Mutating a minibinder against a Chitinophaga thioredoxin domain-containing protein

The starting design is a 66-residue helical minibinder that lays its first helix across a patch of helices and loops on the target, a thioredoxin domain-containing protein from Chitinophaga. The interfaces are modeled, and every statement about binding is a prediction drawn from them, not a measurement.

Target sequence: MRRWMFLLMCLPSLLKAQTNTNTNTNTPPYKQYSIISPAPLTLYDGHTFSKNDLPRNKPVIVFLFSVECDHCAHMTEEIIKNIGQFKNATLLMVTPFKLDRMKAWYDEYHIGNYPNIIMAAEPTRQIVYYYDLKNFPGVYIYDKKHKLVADYEGTVKLETLLKHL

Starting binder: DEELLSAAVHLIVLLKMAGPPFMALARAFENGEDPDEKEVRNFLKDEPVLMKAYEKYLAAKRKAEQ

Backbone model:
Amino acid sequence: MRRWMFLLMCLPSLLKAQTNTNTNTNTPPYKQYSIISPAPLTLYDGHTFSKNDLPRNKPVIVFLFSVECDHCAHMTEEIIKNIGQFKNATLLMVTPFKLDRMKAWYDEYHIGNYPNIIMAAEPTRQIVYYYDLKNFPGVYIYDKKHKLVADYEGTVKLETLLKHL
Amino acid sequence: DEELLSAAVHLIVLLKMAGPPFMALARAFENGEDPDEKEVRNFLKDEPVLMKAYEKYLAAKRKAEQ
Repeated sequence: MRRWMFLLMCLPSLLKAQTNTNTNTNTPPYKQYSIISPAPLTLYDGHTFSKNDLPRNKPVIVFLFSVECDHCAHMTEEIIKNIGQFKNATLLMVTPFKLDRMKAWYDEYHIGNYPNIIMAAEPTRQIVYYYDLKNFPGVYIYDKKHKLVADYEGTVKLETLLKHL
Repeated sequence: DEELLSAAVHLIVLLKMAGPPFMALARAFENGEDPDEKEVRNFLKDEPVLMKAYEKYLAAKRKAEQ
């Protein structure tokens, strides 16, 4: 089967049909492709994780955070305080800081107690480039089919996140 | 094919992040042009991160062509 030819025909055709200009230089990659970032991620134990390892048939909230960001800390605390309201989603929390900085954050918030939270580091900043992130935190919401449905930069109220679930 | 799409997008993103020398190759993949494997390998021979992403793309492509 020639699935690459199918992808080629679908990808360029869909982009051209929608815009006719295909402004790929000005459109951030996450909007251009509408998929969860394909960047390889590093888990607490050093194993590689990718979007293909995410639970199927569940919405995904991608939460890009800085370990030095007060808004990111407040959002993390609010998520944990209300974790039961996120039980039907996967929270993919990613930081572009080094693994040891991510591990300190993980330990501080006891992330291991929350099975629907996956926390990872991506220090090569591929994920920052993919989302064209200007200001932390970045929040990117994907439906059960892992297609982009909403995006936010900066502090977002939990009610706003929950309405997509 | 989600695997092939993911591998292609990852390769394109990495080529664009690598800067101007790699932009023409990035655009070729974006446009569905099928650059010659031998030429791509020679171009990426000193770029282990890009080469690894290209090899993942090739593996996904071959799997999709079966």

At one end of binder helix 1, Glu2 forms a salt bridge with target Arg56, Leu5 rests against target Ile35, and Ser6 hydrogen bonds to target Lys51. In the middle, Val9 meets the target's Tyr33, Ile35 and Pro38, while His10 lies against its Pro38 and Pro40 and hydrogen bonds to its Gln126. Farther along, Val13, Leu14, Lys16 and Met17 cover the target's Gln126 and Tyr129. From helix 2, Glu30 hydrogen bonds to target Gln32 and Tyr33.

All mutations are in the binder. Each variant is built on and compared with the baseline, the best design so far.

1. Leu4Tyr with Met17Ile is expected to reduce affinity. Position 4 makes no lasting target contact with either side chain, and Ile17 touches target Gln126 and Tyr129 as methionine does. The binder shifts, bringing Val13 against target Tyr130 but breaking the salt bridge from Glu2 to target Arg56. That loss may be the cost, though it cannot be assigned to either mutation.

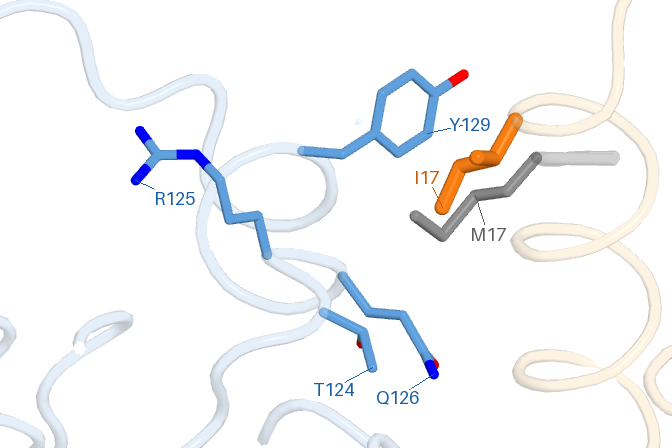
Met17Ile near target Gln126 and Tyr129, with the old side chain gray, the new one orange and target residues blue, as in all close-ups. These views use one predicted model apiece and draw its polar contacts as dashes; a bond that most other predictions lack is treated as absent in the text.

2. Combining Leu5Lys and His10Phe is expected to reduce affinity sharply. The binder can no longer be placed reliably, so its new contacts are unknown. Lysine brings a charge beside the hydrophobic target Ile35, and phenylalanine cannot make histidine's hydrogen bond to target Gln126. Either could matter.

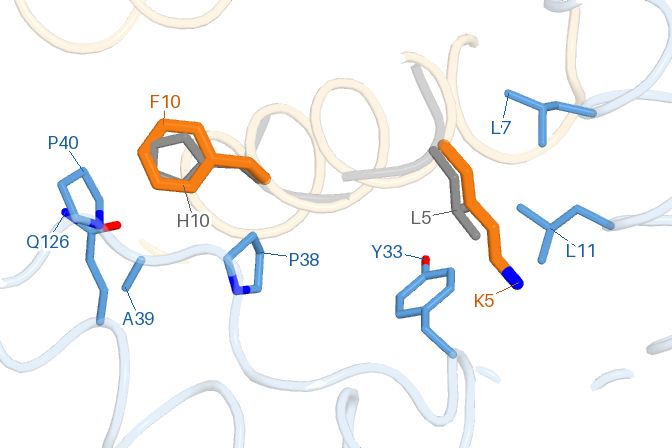
His10Phe and Leu5Lys, with the variant laid onto the earlier pose and target Tyr33, Pro38, Pro40 and Gln126 among the residues drawn.

3. With Ser6Ala alone, a large drop in affinity is expected. Alanine lacks the hydroxyl that bonds to target Lys51, and no dependable binding mode emerges. So strong a response to so small a change suggests that a polar partner for this lysine helps anchor the helix.

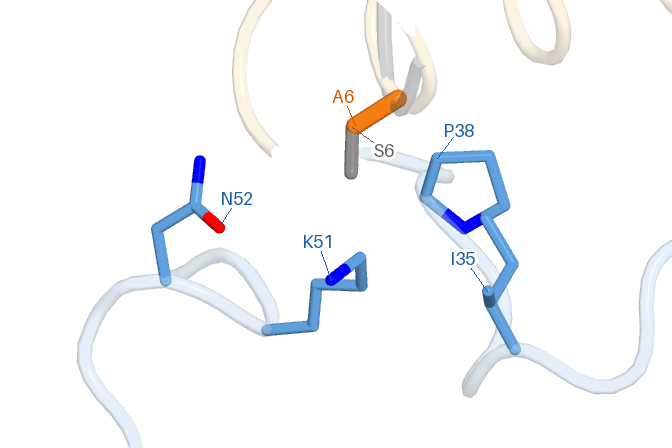
Ser6Ala, with the variant laid onto the earlier pose beside target Ile35, Pro38, Lys51 and Asn52.

4. His10Gln plus Met17Ala is expected to reduce affinity greatly, leaving the docking uncertain. Glutamine can still hydrogen bond but has no ring to set against target Pro38 and Pro40, and alanine gives up most of the side chain that covers target Gln126 and Tyr129. Lost packing is a plausible cause at either site.

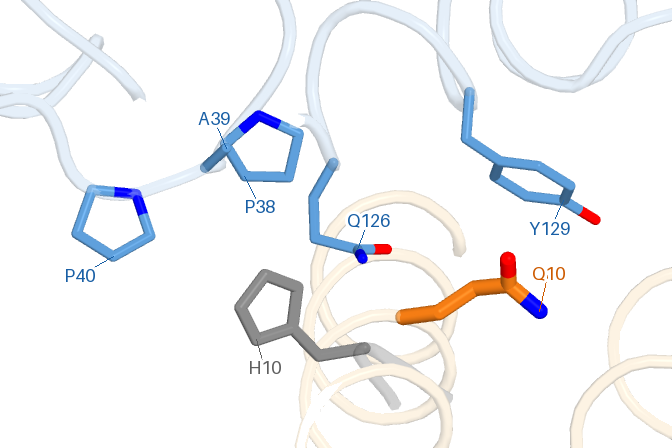
His10Gln near target Pro38, Pro40 and Gln126.

5. For Glu2Val with Glu30Phe, the expectation is a steep reduction in affinity. Neither hydrophobic replacement can reproduce what the carboxylates do: the salt bridge to target Arg56 and the hydrogen bonds to target Gln32 and Tyr33. The model finds no convincing placement, and the share of each mutation is unknown.

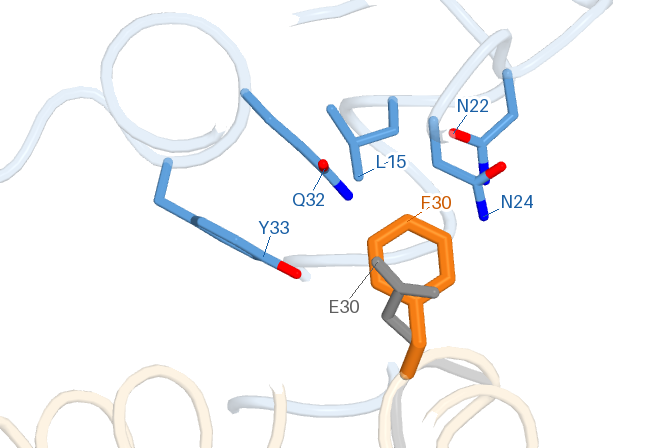
Glu30Phe, with the variant laid onto the earlier pose near target Gln32 and Tyr33.

6. Leu5Ala and Met17Phe together are expected to reduce affinity severely. Alanine offers less surface to target Ile35, while a rigid ring may fit poorly where flexible methionine meets target Gln126 and Tyr129. With no trustworthy complex to inspect, both explanations are conjecture.

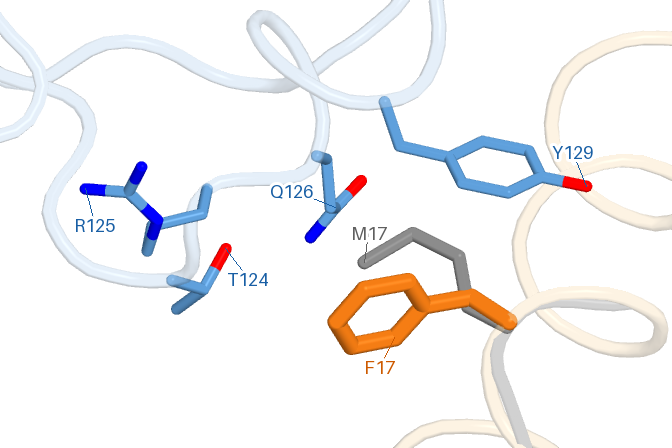
Met17Phe, with the variant laid onto the earlier pose near target Gln126 and Tyr129.

7. Ser6Asp is expected to enhance affinity. The pose adjusts, and in place of serine's hydrogen bond, aspartate both lies against target Lys51 and forms a salt bridge with it. Read alongside the alanine variant, this suggests that the lysine needs a polar partner and prefers a charged one. The Asp6 variant becomes the baseline.

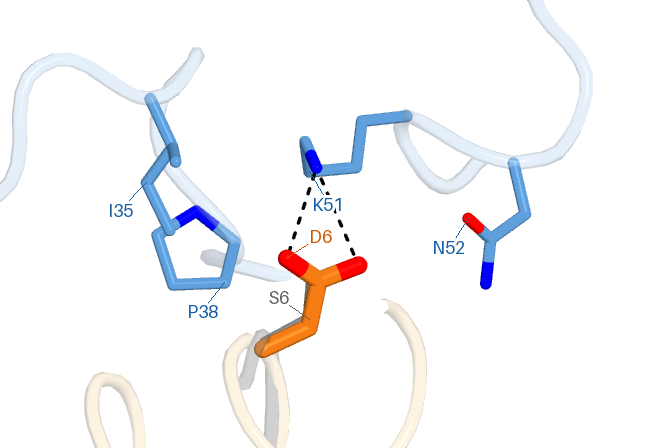
Ser6Asp near target Pro38, Lys51 and Asn52, with the old binder laid onto the new pose.

8. Asp34Glu is expected to leave affinity about the same. This loop position keeps its charge and has no persistent target contact before or after. A shift in the pose lets Val9 reach target Tyr130, without evident benefit, and the mutation is not kept.

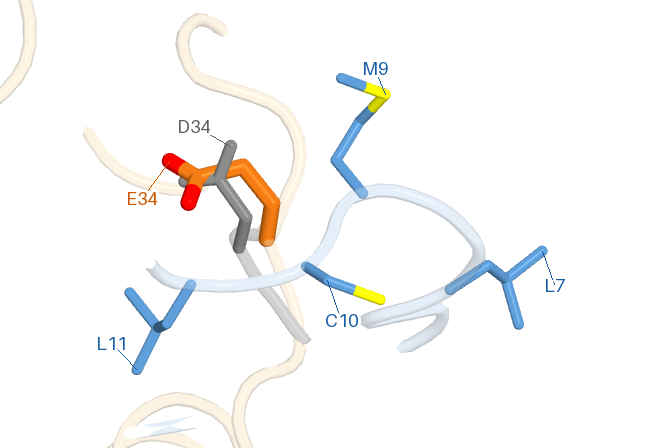
Asp34Glu near target Leu7, Met9, Cys10 and Leu11, with the old binder laid onto the new pose.

9. Pairing Val9Leu with Phe43Tyr is expected to reduce affinity markedly, and the binder's position becomes unreliable. Valine sits among target Tyr33, Ile35 and Pro38, where the longer leucine may be crowded. Phe43, in helix 3, has no regular contact with the target, but an added hydroxyl could disturb the binder's own packing.

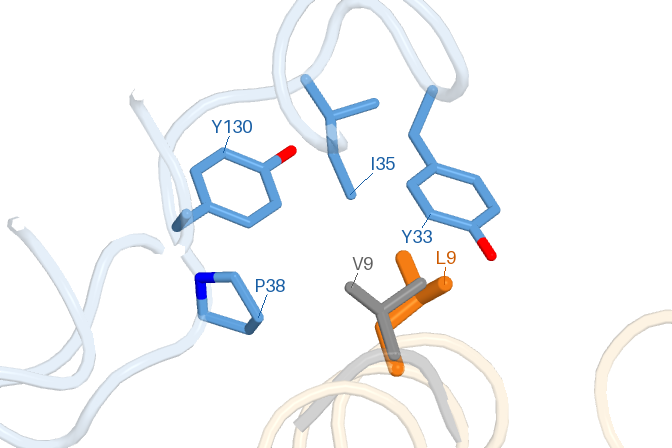
Val9Leu among target Tyr33, Ile35, Pro38 and Tyr130.

10. His10Asp with Phe43Leu brings a large expected reduction in affinity. The binder adopts a different pose, in which Asp10 still touches target Pro38 but gives up target Pro40 and Gln126 and forms a salt bridge with target Lys51. Leu43 stays off the interface. A new salt bridge is no guarantee of improvement, and this one may draw the helix out of its original seat.

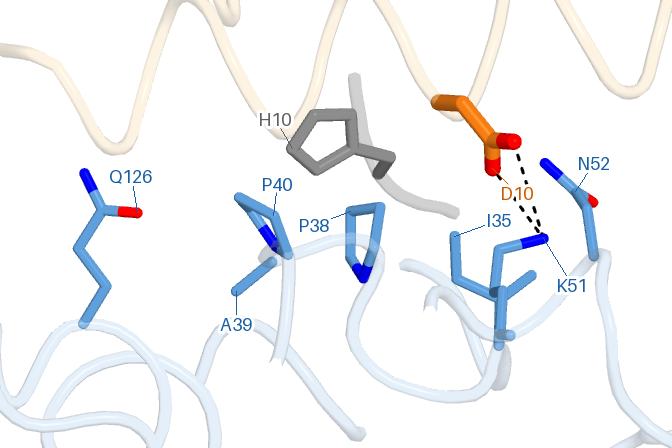
His10Asp near target Pro38, Pro40, Lys51 and Gln126.

11. Phe43Leu with Glu47Tyr is expected to reduce affinity substantially. Neither position 43 nor loop position 47 engages the target, before or after. The binder moves and Leu5 picks up target Gln18, which does not explain the decline. An effect on the binder's fold is possible.

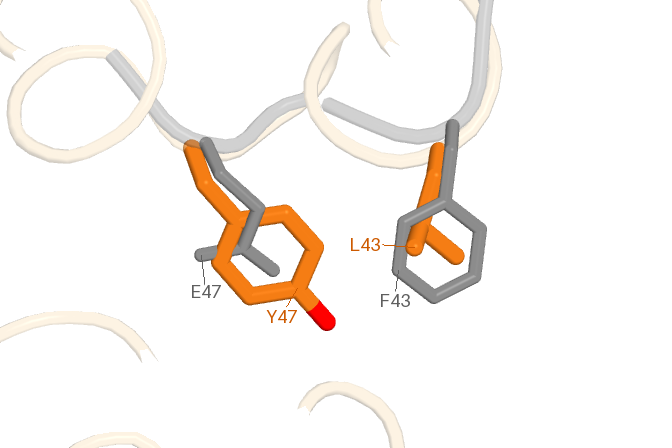
Phe43Leu and Glu47Tyr, with the old binder laid onto the new pose and no target residue close enough to draw.

12. Little change in affinity is expected from Leu5Gln. Although the pose shifts, glutamine keeps the contact with target Ile35, presumably through its methylene groups. The position thus tolerates a neutral polar side chain of similar size. Leu5 stays in the baseline.

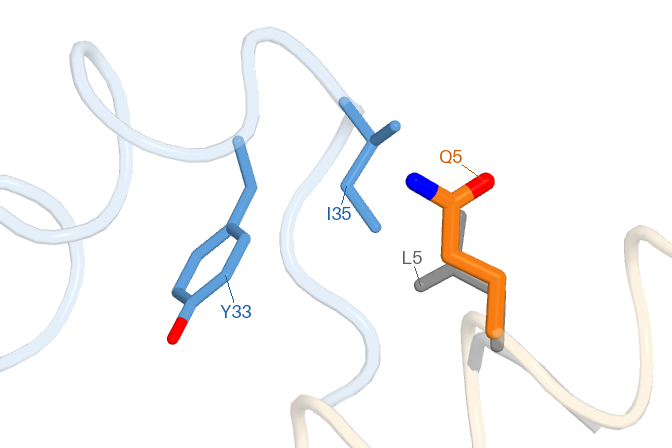
Leu5Gln beside target Tyr33 and Ile35.

13. Phe43Leu combined with Glu47Arg is expected to reduce affinity. The pose shifts, but neither site makes a sustained target contact, so the interface offers no explanation. Every variant carrying Leu43 fares worse, hinting that phenylalanine supports the helical bundle, although that mutation is never tested alone.

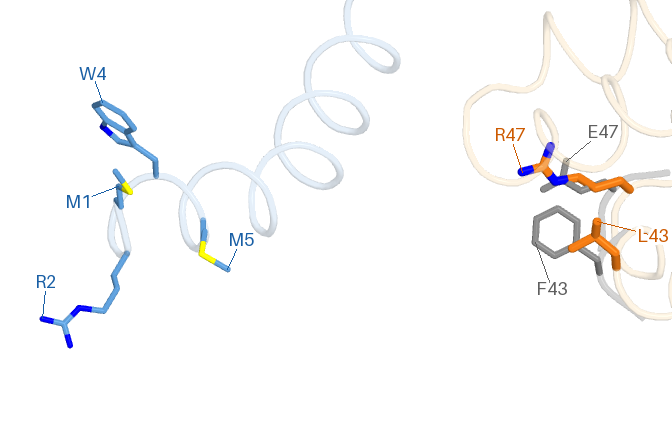
Phe43Leu and Glu47Arg, with target Met1, Arg2, Trp4 and Met5 drawn.

14. Pro21Arg is expected to have essentially no effect on affinity. The binder shifts, but neither proline nor arginine at this helix 2 position holds a contact with the target, so the new charge has no steady partner there. The baseline stands.

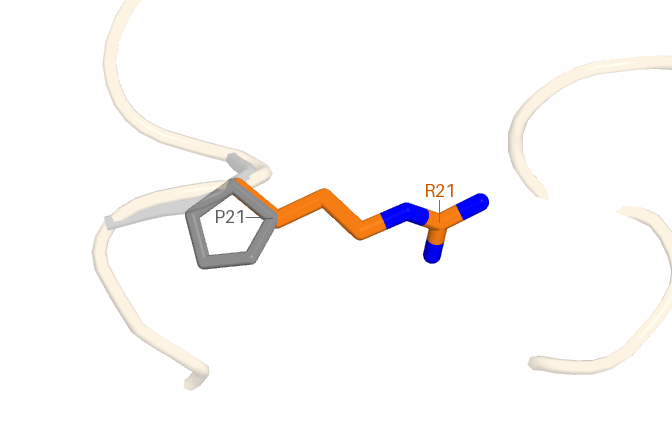
Pro21Arg, with the old binder laid onto the new pose and no target residue close enough to draw.

15. Asp6Glu together with Leu14Met is expected to reduce affinity by a wide margin. Glu6 touches target Pro38 and Lys51 and hydrogen bonds to target Asn52, but the salt bridge to the lysine is gone. Met14 keeps leucine's contact with target Gln126, while the binder shifts and Leu5 leaves target Ile35. The longer acid may overshoot its partner, though a contribution from Met14 cannot be excluded.

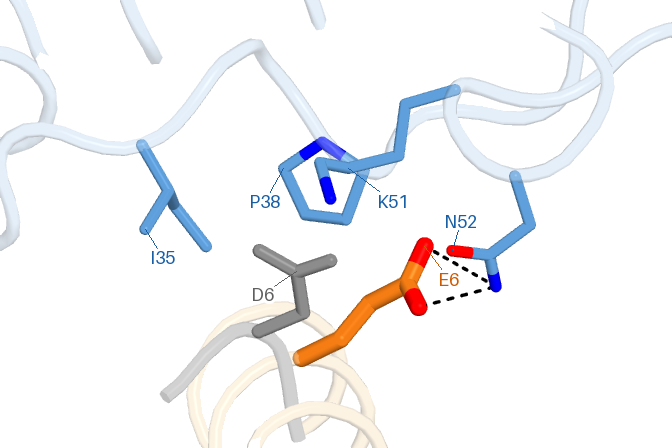
Asp6Glu near target Ile35, Pro38, Lys51 and Asn52.

16. Val13Ile with Pro21Arg is expected to enhance affinity. Isoleucine retains the contact with target Tyr129 and extends to target Tyr130, while Arg21 stays clear of the target. As the pose adjusts, Glu2 loses a salt bridge to target Lys51 but has one with target Arg56. Since Pro21Arg alone is neutral, the gain probably comes from isoleucine's extra carbon filling space against the tyrosines. Both mutations are kept.

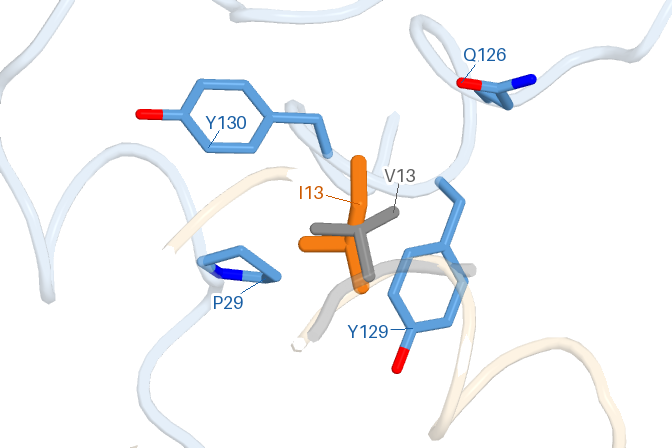
Val13Ile near target Pro29, Gln126, Tyr129 and Tyr130.

The best design overall carries Ser6Asp, Val13Ile and Pro21Arg. Its interface is modeled with confidence, and its expected affinity is far above that of the starting design.

Final binder: DEELLDAAVHLIILLKMAGPRFMALARAFENGEDPDEKEVRNFLKDEPVLMKAYEKYLAAKRKAEQ

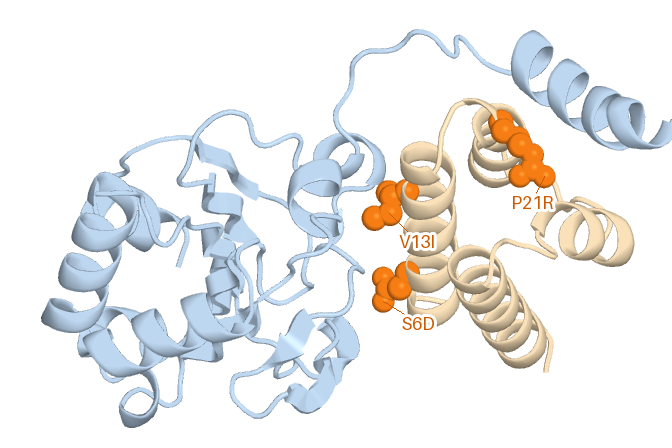
The final complex, with the target pale blue, the binder pale orange and the side chains that differ from the start as orange spheres.

Against this target, the predictions favor a helix with a largely hydrophobic contact face and well-placed acids around it. The clearest preference is for aspartate at binder position 6, paired with target Lys51, followed by isoleucine at 13, spanning target Tyr129 and Tyr130. Position 5 accepts leucine or glutamine against target Ile35.

On the weaker evidence of paired mutations, the predictions also favor keeping the binder's compact Val9 by target Tyr33, Ile35 and Pro38, its His10 for ring packing and the hydrogen bond to target Gln126, and its Leu14 and Met17 over that same glutamine. The same goes for Glu2 facing target Arg56 and Glu30 facing target Gln32 and Tyr33. Binder Lys16 lies against target Tyr129 but is untested.

The changes to avoid are removing the polar group at binder position 6 and, less certainly, lengthening that acid, stripping the glutamates, or replacing His10 or Phe43. Away from the interface, the substitutions tried alone at binder positions 21 and 34 bring no predicted gain.